The binder covers a patch of a bacterial hydrogenase maturation protease where loops bearing leucine, tryptophan and methionine lie beside charged helices and a little strand. It is a helical minibinder of 72 residues.

Target sequence: MSGRSHHGYRDGKEGPRDSGAGGTGVRSNSRPKRTLVVGVGNLLLKDEGVGIHAVRRLEQMQLPDHVQLIDAGTSAIDFISDIQNADKVIFVDAVKAGGEPGSIYRLTKEDIAARTGSQLSLHEIGVLEALNMAECLGGCGEVVIIGIEPKEMTWGMELSSELESKLPELIECVLTEIG

Starting binder: MTREERRAVFERVLDRAIASKEDPEAAYTEFWRLLREEFGSLRDVRAAFPDRKEYQRLTDEMARRILEEFAR

A model of the two together, with the target as the first chain:
């Protein structure tokens, strides 16, 4: 059987002692979990900025210590090292999926990889490029996209009334994914 | 880095992004690229702005200014 007649007392009294040569016990799973919430979008094109608006609302809330919020703008690839090192990444973005304006979607990495180009926003393409790069560099943890169907994508900083009214629900979906 | 120094970096980067691009979306993208260069990484940008409301106000000002500079 194992070399020790009894494992430590957890109790560290006797069991968990490594040899005197090692000195102290070794912890093996103490690394903090990292969850990223990445707002993606174009703040200049009304509903295309919804991911950024969502992150701004989340910044005003009390979130768990393991959660990091990122305003990535239109360039998720710039955050590749953060994405690669996270245990979970939650993207928030405008997603055209054929629903009514304000429809909210939960998409996995597989779901976004299966989408055709005509259904992808420019930022969603950038998200795919970032995820493909992260895979080449050793992979990344769990990925979820929380998307919302846009209505207005013309110059302006304000969300459409439809998306503004749905923003609280969008935030709740993100909070559910955070856990 | 002081608040004034952080604001000055924001304004300088914004000026350069607007001057170097021909449309608001390109300037917005360039702003983030240049800001990353100034701080070394976008993680460092976030660490440099612990006041999240100030950061939001600065990014709102950036967005509005880009729209105004390229309006007509």
């Amino acid at each position: 059987m194992s070399g020790r007649s009894h494992h430590g007392y957890r109790d560290g009294k006797e069991g968990p002692r490594d040899s005197g040569a090692g000195g102290t016990g070794v912890r093996s799973n103490s690394r903090p979990k990292r969850t990223l919430v990445v707002g993606v979008g174009n703040l200049l094109l009304k509903d295309e900025g919804v991911g950024i608006h969502a992150v701004r609302r989340l910044e005003q809330m009390q979130l768990p210590d393991h959660v990091q919020l990122i305003d990535a703008g239109t360039s998720a690839i710039d955050f590749i090292s953060d994405i690669q090192n996270a245990d979970k990444v939650i993207f928030v973005d405008a997603v055209k999926a054929g629903g009514e304006p304000g429809s909210i979607y939960r998409l996995t990495k597989e779901d976004i990889a299966a989408r055709t180009g005509s259904q992808l926003s420019l930022h969603e393409i950038g998200v795919l490029e970032a995820l493909n790069m992260a895979e080449c560099l050793g992979g990344c943890g769990e990925v979820v996209i929380i998307g919302i169907e846009p209505k207005e994508m013309t110059w302006g900083m304000e969300l459409s009334s439809e998306l503004e009214s749905k923003l609280p629900e969008l935030i709740e979906c993100v909070l559910t994914e955070i856990g | 880095m002081t608040r004034e120094e952080r604001r000055a970096v924001f304004e300088r980067v914004l000026d350069r992004a607007i001057a170097s691009k021909e449309d608001p979306e390109a300037a917005y993208t360039e702003f983030w690229r240049l800001l990353r260069e100034e701080f070394g990484s976008l993680r460092d940008v976030r660490a440099a702005f612990p006041d999240r409301k100030e950061y939001q106000r600065l990014t709102d000002e950036m967005a509005r200014r880009i729209l105004e500079e390229f309006a007509r």

Every structure and every effect on binding described here is computed, with nothing measured at the bench. Each trial modifies the template, the best design up to that point.

Trial 1 combines R36→E, L42→K and L67→A. Binder R36 lies against target D78, binder L42 against target D78 and F79, and binder L67 among target L44, W155, G156 and M157. The variant is predicted to bind much more weakly and is dropped. No reliable placement emerges, so its contacts are unknown. An acid beside D78, a charge beside F79 and lost nonpolar bulk are all plausible causes.

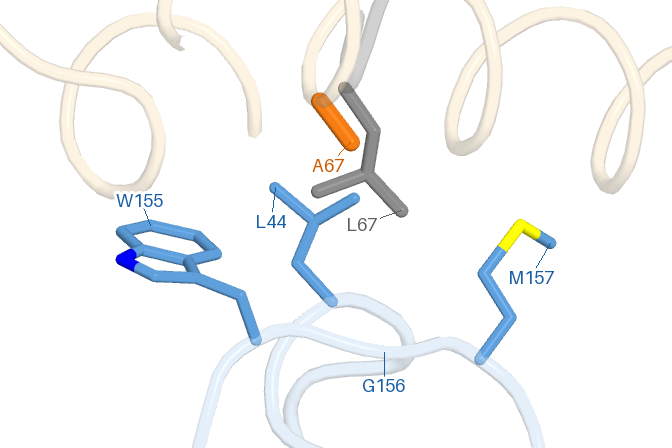
L67→A near target L44, W155, G156 and M157, with the old side chain gray, the new one orange and target residues blue. Only one of the repeated predictions is pictured each time, with dashes for its possible hydrogen bonds; the discussion ignores those that don't recur across predictions.

Trial 2 makes E25→R, L42→F and L67→K. Binder E25 only grazes the target around N42 and W155, while the two leucines sit as before. Predicted binding is far weaker, and the template stands. The complex is too uncertain to read. Lysine may suit the nonpolar site around binder position 67 poorly, though either accompanying substitution could be responsible.

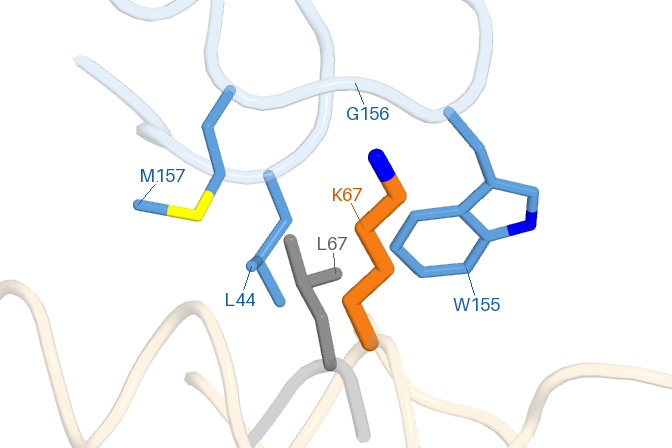
L67→K beside target L44, W155, G156 and M157.

Trial 3 tests E25→Q, D60→L and L67→F. Alongside the marginal E25 and the leucine near target W155, this replaces binder D60, which forms a salt bridge with target R56 and rests on target M157. The design is expected to bind much more weakly and is set aside. Its position on the target is unresolved. Leucine cannot pair with arginine, and phenylalanine may crowd the loops, but these effects cannot be separated.

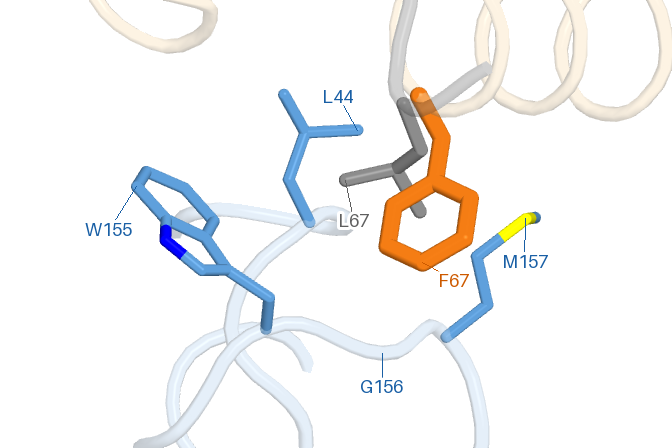
L67→F, overlaid on the earlier design's pose, with target L44, W155, G156 and M157.

Trial 4 introduces Q56→R, T59→V and F70→L, all in helix 4. Binder Q56 leans on target R56, binder T59 hydrogen-bonds to that same arginine, and F70 has no lasting target contact. This combination is predicted to bind more tightly and becomes the template. The binder's new R56 makes a salt bridge with target E59 while lying against target R56, despite their like charges. V59 loses the hydrogen bond and only brushes target L43 and R56, and L70 stays clear. Binder E25 and A71 gain contact with target W155, while binder L67 loses target M157. The new charge pair is a likely contributor, although no trial isolates it.

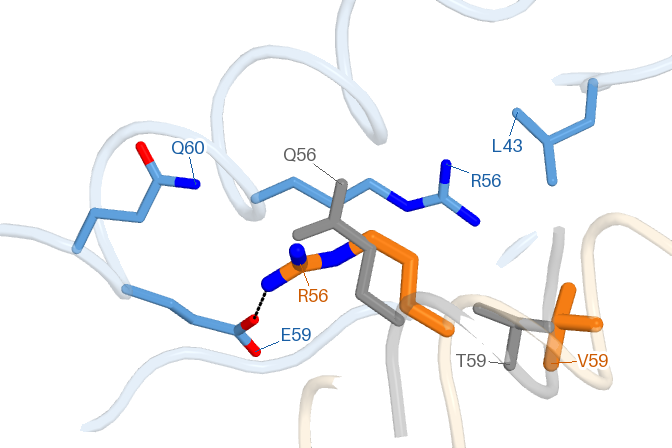
Q56→R and T59→V with target L43, R56, E59 and Q60.

Trial 5 applies S20→R, R52→Q and L67→K. Binder S20 has no regular partner, R52 pairs with target E59, and L67 contacts target L44, W155 and G156. The variant is predicted to bind far more weakly, so it is discarded. No dependable binding geometry is found. Removing a salt bridge and placing a charge against nonpolar residues could each contribute.

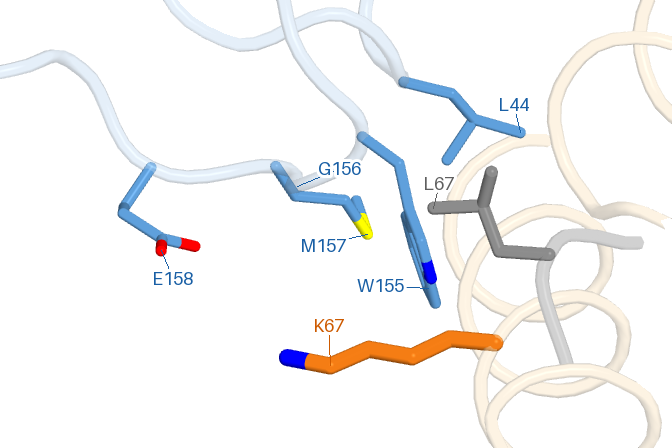
L67→K with target L44, W155, G156, M157 and E158.

Trial 6 brings together L42→A, R52→M and D60→Q. Binder L42 covers target D78 and F79, while binder R52 and D60 pair with target E59 and R56, respectively. Much weaker binding is predicted, and the template is kept. With no trustworthy complex to inspect, the inference is that neutralizing these charges, shrinking the leucine, or both, removes too much support.

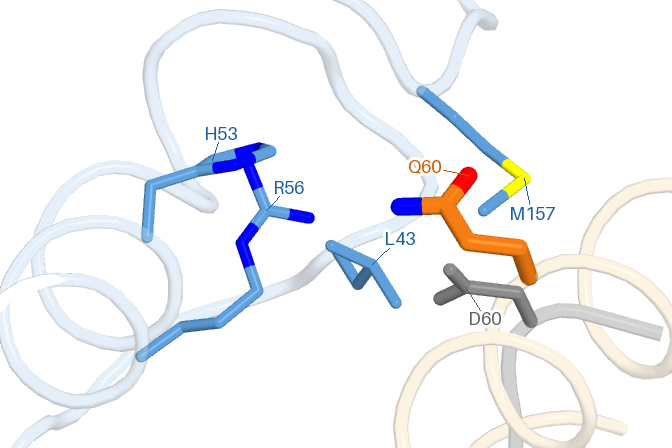
D60→Q near target L43, H53, R56 and M157.

Trial 7 makes W32→L alone, at a helix 2 residue with no consistent target contact. It is predicted to bind more weakly and is not retained. The leucine just reaches target G73, binder L67 regains target M157, and binder E25 comes close to the like-charged target E48. That repulsion may matter, or the large tryptophan may support the binder's own shape.

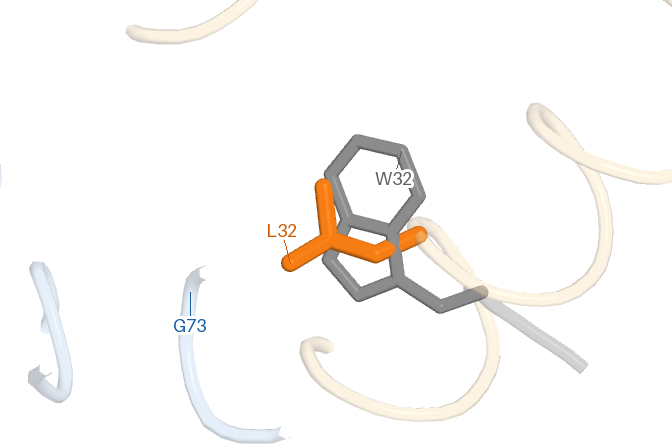
W32→L beside target G73.

Trial 8 tests P24→A, where the binder's proline rests against target W155. Predicted binding is essentially unchanged, and the proline stays. Alanine touches the same tryptophan, and binder L67 picks up target M157. Either small nonpolar side chain appears adequate against this ring.

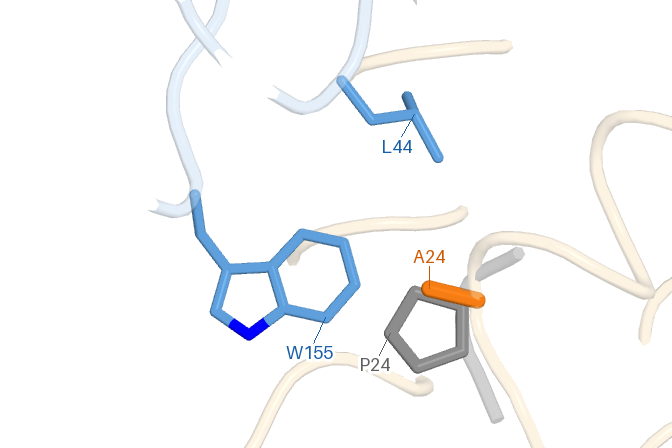
P24→A with target L44 and W155.

Trial 9 makes R65→K at a helix 4 position without a steady partner on the target. The variant is predicted to bind about as tightly as the template, which remains in place. Lysine also stays off the target. Binder R52 settles against target E59 and binder E25 loses target W155, with little net effect. Keeping the charge away from the interface probably disturbs little.

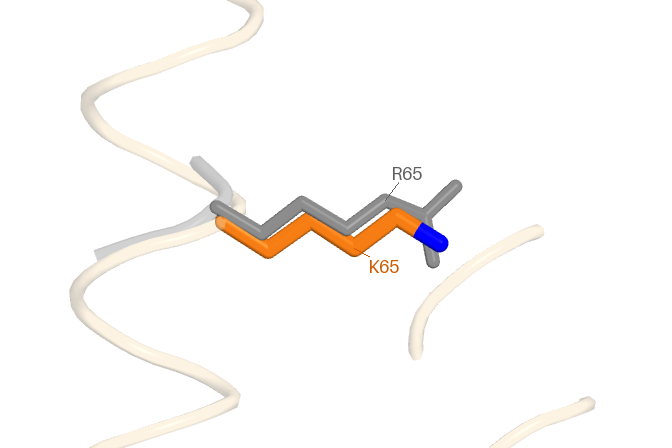
R65→K, with no target residue close enough to draw.

Trial 10 pairs T29→S with R46→Q. In the template neither binder residue holds a persistent target contact, although T29 hydrogen-bonds to target T74 in the starting design. The pair is predicted to bind more tightly, and both are carried forward. Q46 hydrogen-bonds to the backbone of target D71, binder R43 now lies against target F79, and S29 has no stable partner. Glutamine's amide suits an exposed backbone group and may explain the gain, but serine's share is unknown.

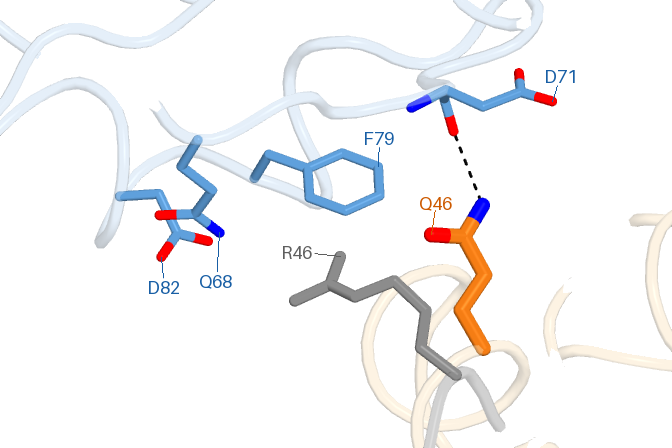
R46→Q with target Q68, D71, F79 and D82.

Trial 11 makes W32→L on the new template, where the tryptophan still has no sustained target contact. The result is predicted to bind much more weakly and is dropped. Leucine skims target G73 and T74. Binder S29 gains a hydrogen bond to target T74, and binder I66 and L67 gain target L44 and M157, respectively, but binder E25 loses its hydrogen bond to target N42. E25 is also affected in trial 7, so W32 may help position helix 2. The added contacts evidently do not compensate.

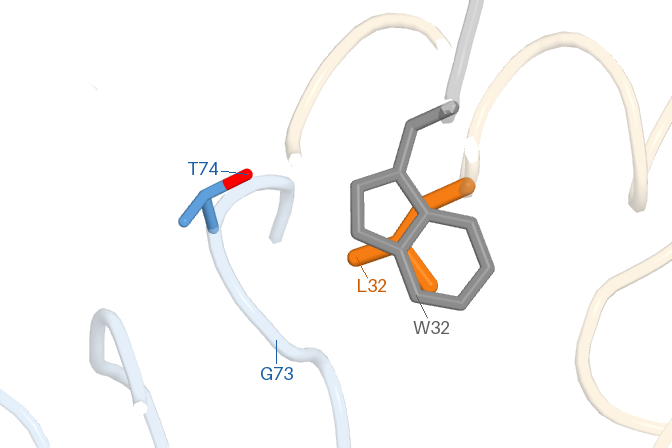
W32→L near target G73 and T74.

Trial 12 tests A26→N, at a helix 2 alanine that does not engage the target. Binding is predicted to be weaker, and alanine is kept. Asparagine makes no steady contact either, so the interface does not explain the result. Its lower tendency to form a helix is one possibility.

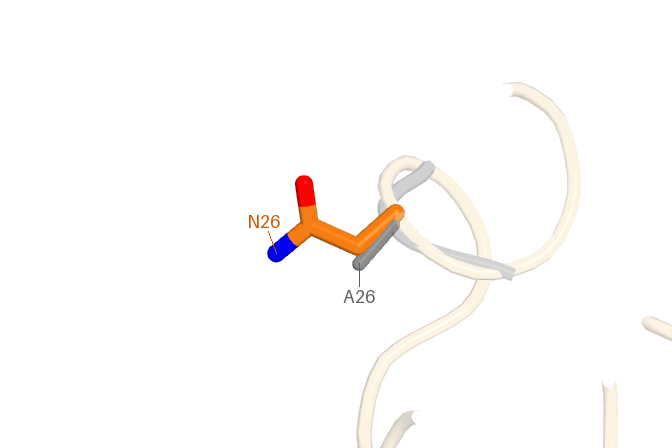
A26→N, with the old binder overlaid on the new pose and no target residue near enough to draw.

Trial 13 makes R36→Q. In the template, this binder arginine lies along target D78 and forms a salt bridge with it. The variant is predicted to bind more weakly, leaving the template as it is. The shorter, neutral glutamine hardly reaches D78. This points to a need for positive charge and reach, consistent with the R36→E combination in trial 1.

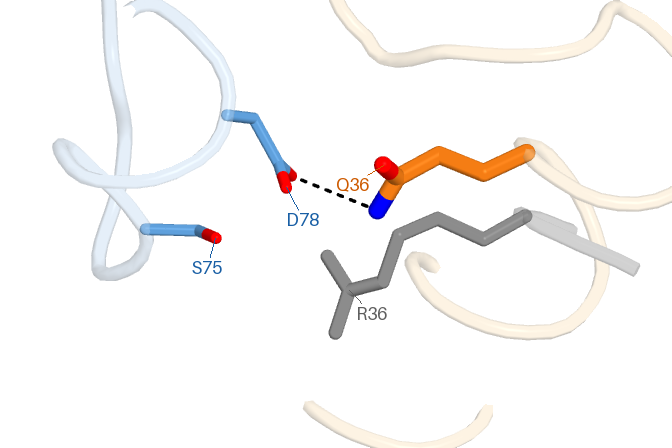
R36→Q with target S75 and D78.

Trial 14 combines P24→A and W32→L. Binder P24 touches target W155, and W32 has no firm target contact. The pair is expected to bind more weakly and is not adopted. Alanine preserves the W155 contact, leucine grazes target T74, and binder L67 reaches target M157. The earlier single substitutions make the loss of tryptophan the likelier cause.

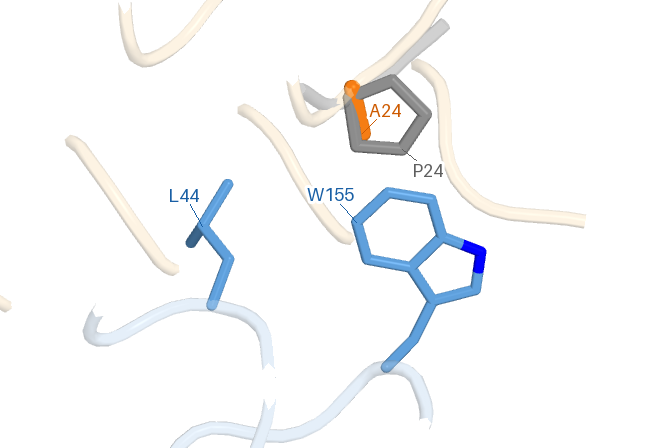
P24→A beside target L44 and W155.

Trial 15 makes R52→K, where the binder's arginine rests on target E59 and forms a salt bridge with it. This design is predicted to bind more tightly and becomes the template. Lysine only lightly touches target E59 and L69, so direct contacts do not account for the gain. Binder R56 still pairs with E59, perhaps making another arginine there unnecessary. Lysine also keeps the positive charge, unlike the glutamine and methionine tried in combinations.

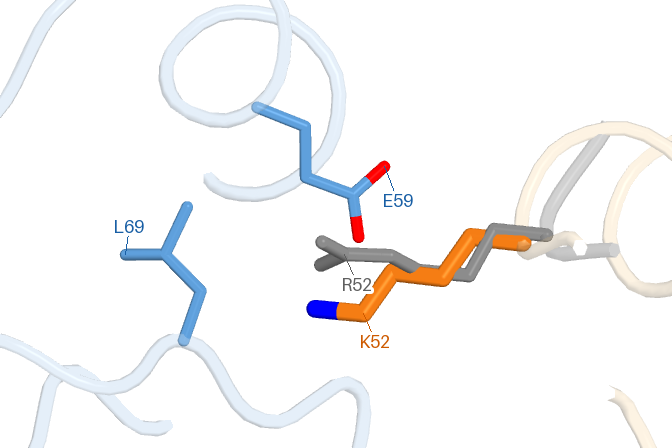
R52→K with target E59 and L69.

The design from trial 15 is the best overall, carrying T29→S, R46→Q, R52→K, Q56→R, T59→V and F70→L. It is predicted to bind much more tightly than the start, with a confidently modelled interface.

Final binder: MTREERRAVFERVLDRAIASKEDPEAAYSEFWRLLREEFGSLRDVQAAFPDKKEYRRLVDEMARRILEELAR

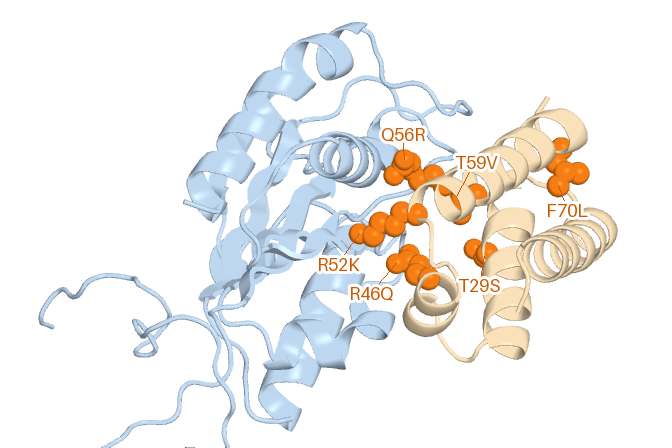
The whole final complex, with the target pale blue, the binder pale orange and side chains that differ from the start as orange spheres.

The predictions favor nonpolar cover for the target's L44 and W155–M157 loops, supplied by binder L67 with Y28, A63, A71 and either proline or alanine at 24. Binder L42 does similar work at target A72 and F79. Every design replacing either leucine is predicted to bind much more weakly, though always with other substitutions present.

Around these contacts, the predictions favor complementary charges: binder R36 for target D78, binder R43 for target D82, binder R56 for target E59, and binder D60 for target R56. Lysine is preferred to arginine at binder position 52. Binder Q46 and E25 supply hydrogen bonds to the target's D71 backbone and N42. Substitutions to avoid are those that neutralize R36, shrink W32 to leucine or put asparagine at 26, and the last two suggest that binder residues can matter without steadily touching the target.